Side-chain edits in a nanobody modelled against a CdiI immunity protein

Target, a CdiI immunity protein domain-containing protein from Oceanospirillales (possibly a single domain): MIIEEPLGRILDIYCDVNSLDLVNNISENLKGYDEVKLKQQLRDAIENDSISTKSYEIVTGEEYESQEDLKAWFVELWEIIFKTKYSDKL

Starting binder, a 123-residue nanobody: QVQLVETGGGLVQAGGSLRLSCVASGGTFRIYSWGWFRQAPGKERDFVAGITERYGSTYYQDSVKGRFTISRDNAKNTVYLQMNSLKPEDTAVYYCKARASDEDDPYKRYDVWGRGTLVTVSS

The site comprised the target's helical stretch from Glu68 to Ile80, the flanking loop residues Glu62, Tyr64 and Lys83 to Tyr86, and a patch between Ser19 and Asn24. All structures and binding effects described here were computed, not measured. Each design edited the template, meaning the best binder so far, and was compared with it. Residues are numbered sequentially along each chain, not by an antibody scheme.

Design 1. Ser57Ile and Tyr59Arg changed CDR2 of the starting binder, which had no reliable pose from which to read contacts. Carrying both, the binder formed a weaker predicted interaction with the target. Its placement remained uncertain, leaving no structural explanation, and the edits were dropped.

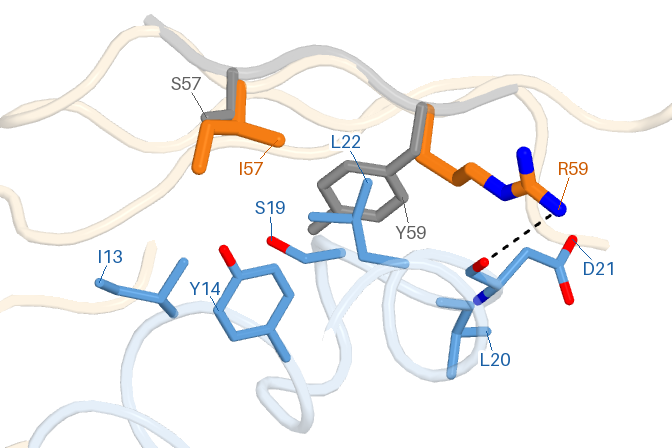
Ser57Ile and Tyr59Arg near target Ile13, Tyr14 and Ser19 to Leu22, with the old binder laid onto the new pose (old side chains gray, new ones orange, target residues blue). Here and below, any dashes link polar atoms that lie close in one sampled model; some don't hold up in repeat predictions, and the text doesn't count them.

Design 2. Tyr32Leu in CDR1 and Thr52Ala in CDR2 replaced two residues whose contacts were likewise unknown. The variant was predicted to bind more strongly and became the template. It adopted a defined pose, with Ala52 resting against target Glu76 and Leu32 grazing it. Smaller side chains may have let the loops approach the helix, although neither edit could be credited alone.

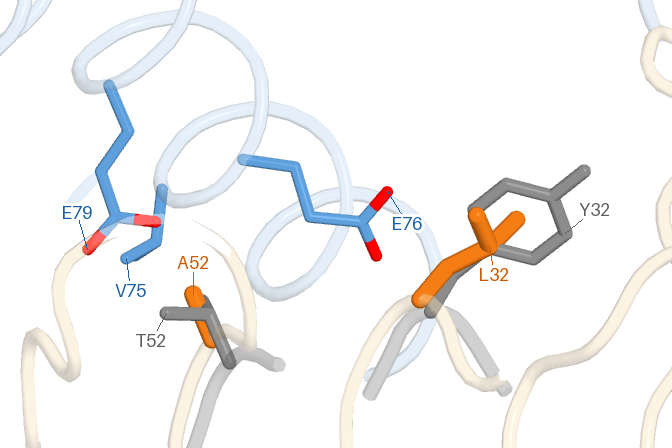
Tyr32Leu and Thr52Ala with target Val75, Glu76 and Glu79.

Design 3. Tyr59Met replaced a CDR2 ring lying against target Lys71, Ala72 and Val75, and Arg99Leu replaced a CDR3 arginine salt-bridged to target Glu76. Predicted affinity fell sharply. No dependable pose remained, possibly because flat packing and a charge pair had been removed together.

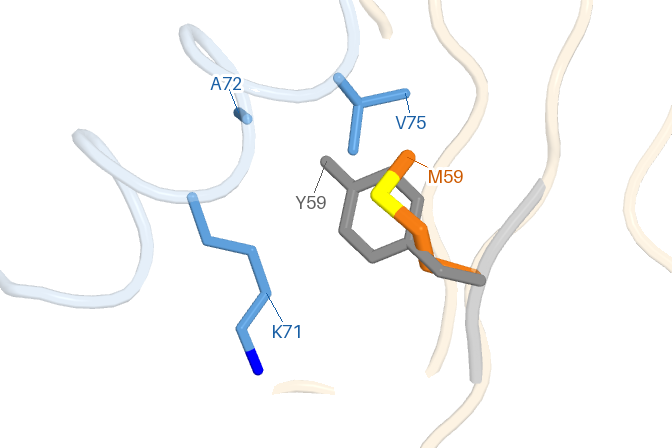
Tyr59Met, laid onto the earlier pose, with target Lys71, Ala72 and Val75.

Design 4. Leu32Lys altered the light contact with target Glu76, and Gly56Gln altered a CDR2 residue whose backbone hydrogen-bonded to target Glu79. The pair strongly disfavored modelled binding. The pose became uncertain; the loop may have needed glycine's flexibility, but the two effects could not be separated.

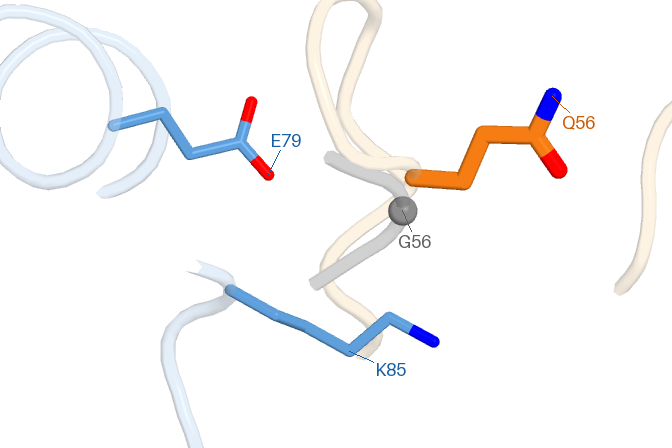
Gly56Gln with target Glu79 and Lys85.

Design 5. Arg99Asn alone changed the salt-bridge partner of target Glu76. With this edit, the computed interaction was far weaker than the template's. The binder had no settled placement, suggesting that a short, neutral amide could not replace arginine's reach and positive charge.

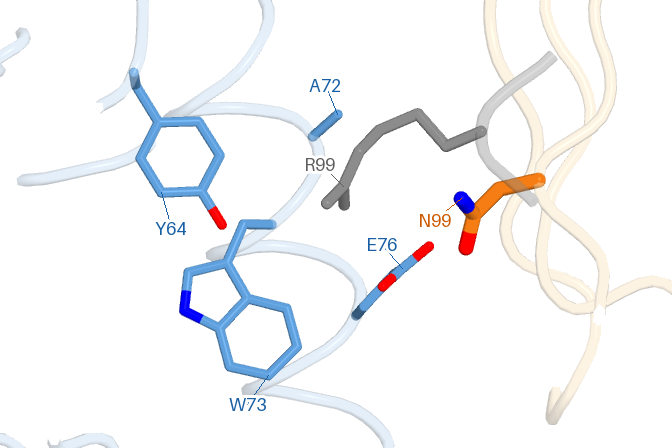
Arg99Asn with target Tyr64, Ala72, Trp73 and Glu76.

Design 6. Tyr59Gln alone exchanged the ring that covered target Lys71, Ala72 and Val75. The variant was expected to bind much less strongly. It could not be placed reliably, probably because this largely nonpolar patch suited a broad aromatic face better than a flexible chain.

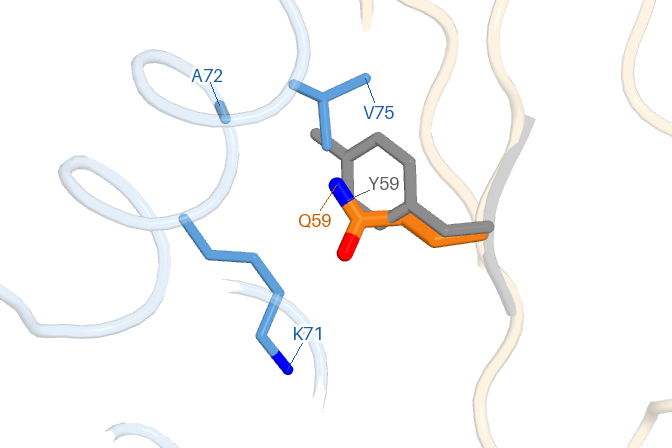
Tyr59Gln, laid onto the earlier pose, with target Lys71, Ala72 and Val75.

Design 7. Ser57Thr added a methyl group to a serine that hydrogen-bonded to target Glu79 through both backbone and side chain, bonded to the backbone of target Tyr86, and packed against both residues. Predicted affinity dropped steeply. The pose was lost although the hydroxyl remained, suggesting too little room for a branched side chain.

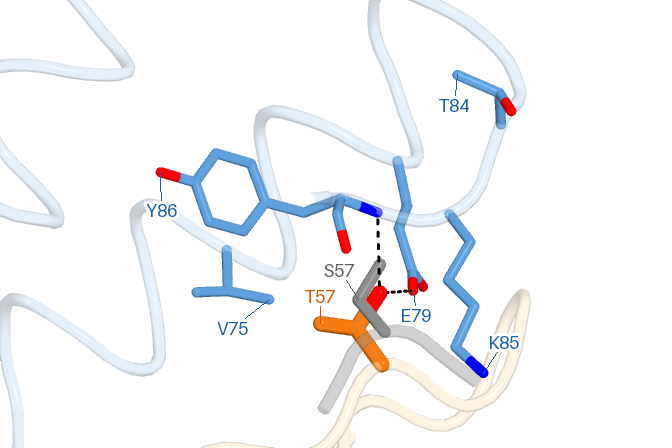
Ser57Thr with target Val75, Glu79 and Thr84 to Tyr86.

Design 8. Asp111Asn neutralized a CDR3 carboxylate lying close to target Asp69. The edit greatly favored modelled binding and was carried forward. Asn111 hydrogen-bonded to Asp69, so repulsion had apparently given way to attraction with little change in shape. Elsewhere, binder Phe37 and Arg99 gained packing on target Glu68 and Glu76, respectively, while binder Arg54 lost a hydrogen bond to target Asn24 and binder Tyr59 lost contact with target Ala72.

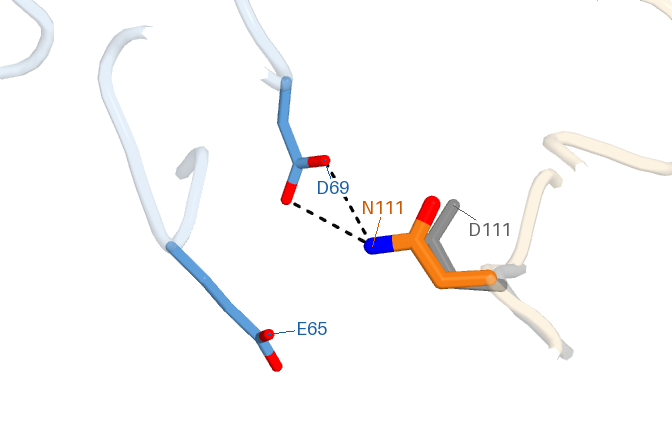
Asp111Asn with target Glu65 and Asp69.

Design 9. Ser57Gln lengthened the residue bonded to target Glu79 and Tyr86, while Arg109Tyr replaced a CDR3 arginine lying against target Trp73. Carrying these, the binder made a far weaker predicted interaction. No reliable pose emerged. Crowding at position 57 was plausible, but the share due to Tyr109 was unknown.

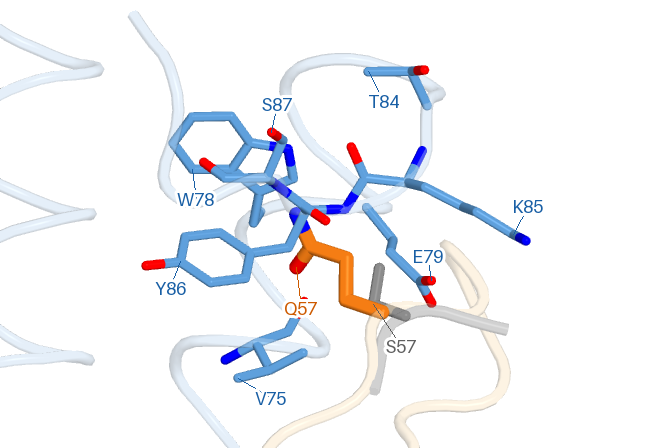
Ser57Gln, laid onto the earlier pose, with target Val75, Trp78, Glu79 and Thr84 to Ser87.

Design 10. Ser57Phe put a ring in place of the hydroxyl beside target Glu79 and Tyr86, and Arg99His changed the residue that packed and paired with target Glu76. The variant was modelled as binding much less strongly. Its position was unresolved. Phenylalanine was probably too bulky, and histidine, shorter and mostly uncharged, was unlikely to sustain the salt bridge.

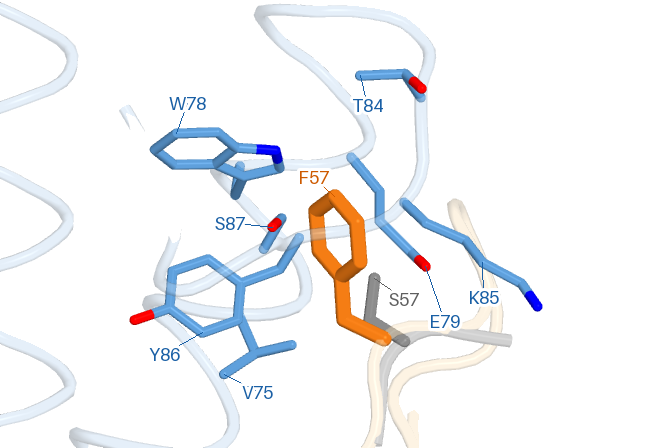
Ser57Phe, laid onto the earlier pose, with target Val75, Trp78, Glu79 and Thr84 to Ser87.

Design 11. Tyr59Arg replaced the ring on target Lys71 and Val75, and Arg99Glu reversed the charge facing target Glu76. Computed affinity went down markedly. The model gave no trustworthy pose. Each edit would have set like charges near one another, and either could have contributed.

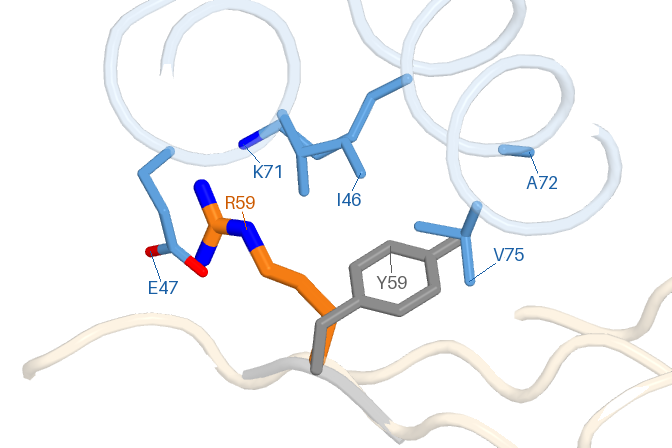
Tyr59Arg, laid onto the earlier pose, with target Ile46, Glu47, Lys71, Ala72 and Val75.

Design 12. Tyr59Trp enlarged the ring on target Lys71 and Val75, while Tyr107Asn shortened a CDR3 residue that packed on target Leu20 and Asp21 and hydrogen-bonded to target Asn24. Together they favored predicted binding, and the design became the template. Trp59 kept the packing, extended it to target Ala72 and hydrogen-bonded to target Glu68. Asn107 still touched Leu20 and bonded to the backbone of Leu20 and Asp21 instead of to Asn24. The larger ring, the backbone bonds or both could have supplied the gain.

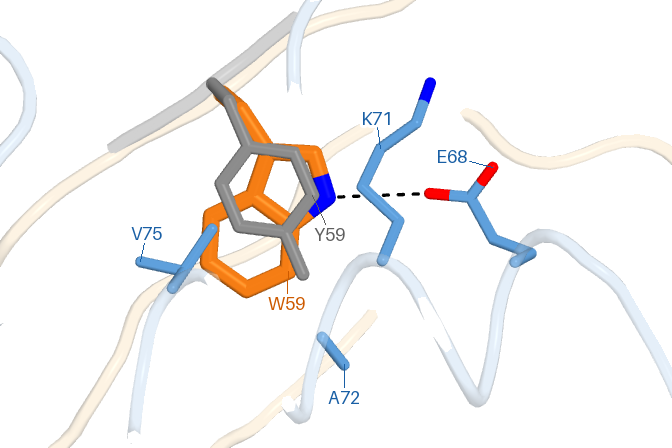
Tyr59Trp with target Glu68, Lys71, Ala72 and Val75.

Design 13. Gly56Arg gave a side chain to the glycine whose backbone bonded to target Glu79. With it, the binder's modelled interaction was far weaker than the template's. Arg56 retained that bond, so the contacts did not explain the loss. A loop shape that preferred glycine would fit both this result and design 4.

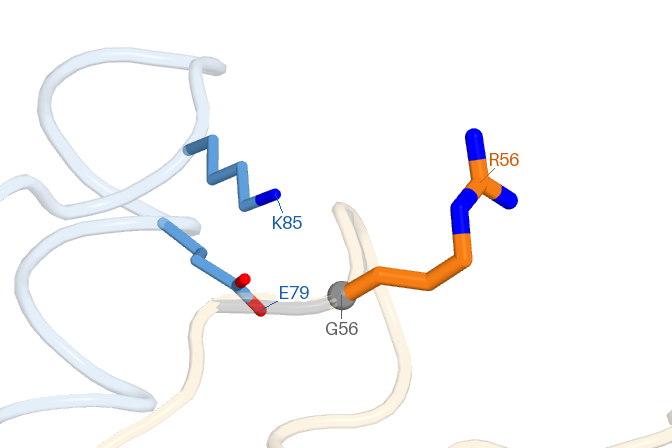
Gly56Arg with target Glu79 and Lys85.

Design 14. Thr58Gly removed a CDR2 side chain at a position that only brushed target Tyr86. The variant was predicted to bind far less strongly. So slight a contact hardly accounted for the loss of a defined pose; glycine may have loosened the backbone between binder Ser57 and Trp59.

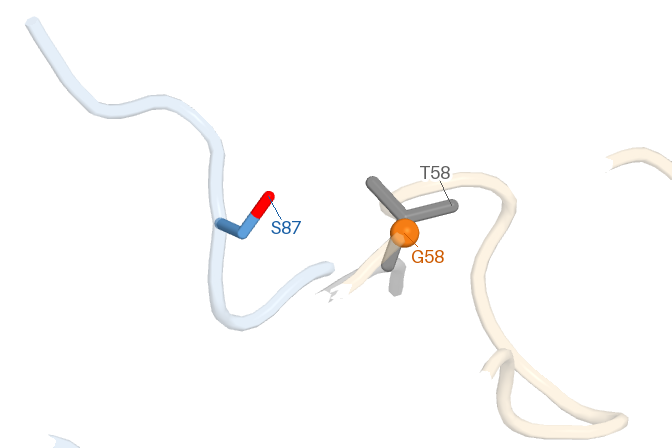
Thr58Gly, laid onto the earlier pose, with target Ser87.

Design 15. Tyr55Arg replaced a CDR2 residue that packed on target Glu79, Lys83, Thr84 and Lys85 and bonded to Glu79 through its backbone. Arg109Tyr replaced an arginine that lay on target Trp73 and by now also paired with target Glu62. Expected affinity declined sharply. The pose was indeterminate, perhaps because Arg55 faced two lysines, because Tyr109 could not form the salt bridge, or both.

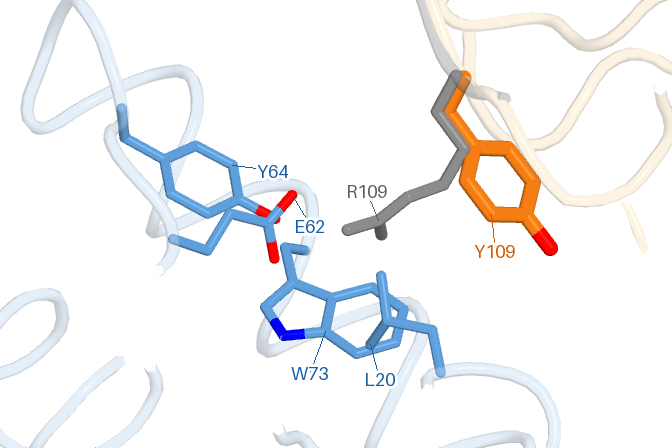
Arg109Tyr, laid onto the earlier pose, with target Leu20, Glu62, Tyr64 and Trp73.

Design 16. Ser57Ala removed the hydroxyl from the residue bonded to target Glu79 and Tyr86. The edit strongly disfavored computed binding. No convincing pose was found. Taken with Ser57Thr, this suggested that the position needed both a hydroxyl and minimal bulk.

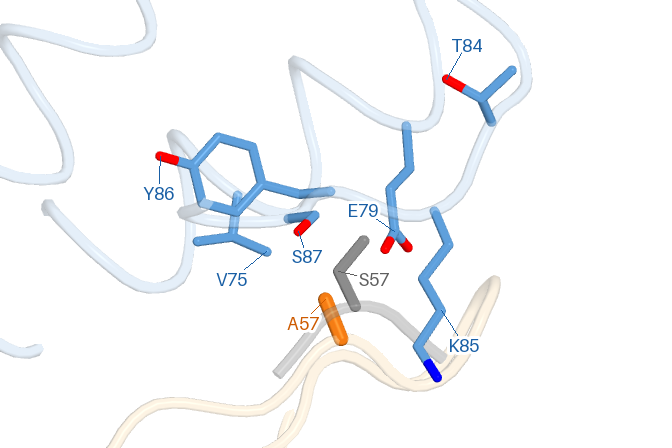
Ser57Ala with target Val75, Glu79 and Thr84 to Ser87.

Design 12 was the best overall, carrying Tyr32Leu, Thr52Ala, Tyr59Trp, Tyr107Asn and Asp111Asn. It had a confidently modelled interface and was predicted to bind far better than the starting nanobody.

Final binder: QVQLVETGGGLVQAGGSLRLSCVASGGTFRILSWGWFRQAPGKERDFVAGIAERYGSTWYQDSVKGRFTISRDNAKNTVYLQMNSLKPEDTAVYYCKARASDEDDPNKRYNVWGRGTLVTVSS

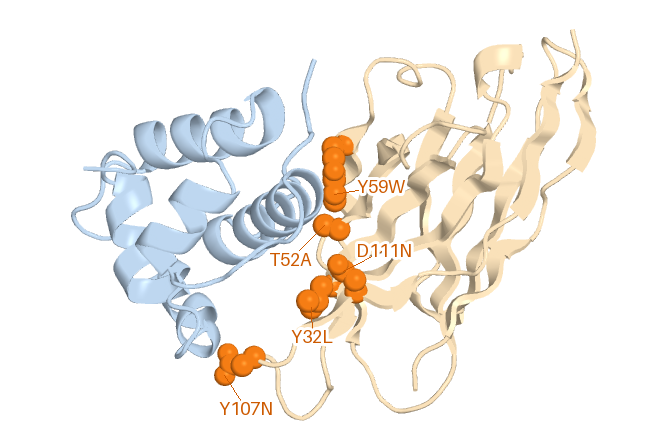
The whole final complex, with the target pale blue, the binder pale orange and side chains differing from the start as orange spheres.

The predictions favored a binder that met this acidic surface with positive charges and hydrogen-bond donors. Binder Arg99 paired with target Glu76, Lys97 with target Asp69 and Arg109 with target Glu62, while binder Ser33 and Asn111 bonded to Glu76 and Asp69, respectively. Of these, arginine at 99 and a neutral amide at 111 had the support of single edits.

In CDR2, the backbone of residues 54 to 57 gripped target Glu79, and the models preferred glycine at 56, serine at 57 and threonine over glycine at 58. They favored an aromatic ring at 59 over target Lys71, Ala72 and Val75. Further packing came from binder Tyr55 on the target's Lys83 to Lys85 loop, framework Phe37 and Phe47 on target Glu68, and binder Asn107 on target Leu20. The predictions argued against an acidic side chain facing target Asp69, loss of the positive charge facing target Glu76, a flexible chain at 59, and added bulk at 56 or 57, even when that bulk carried a charge complementary to target Glu79.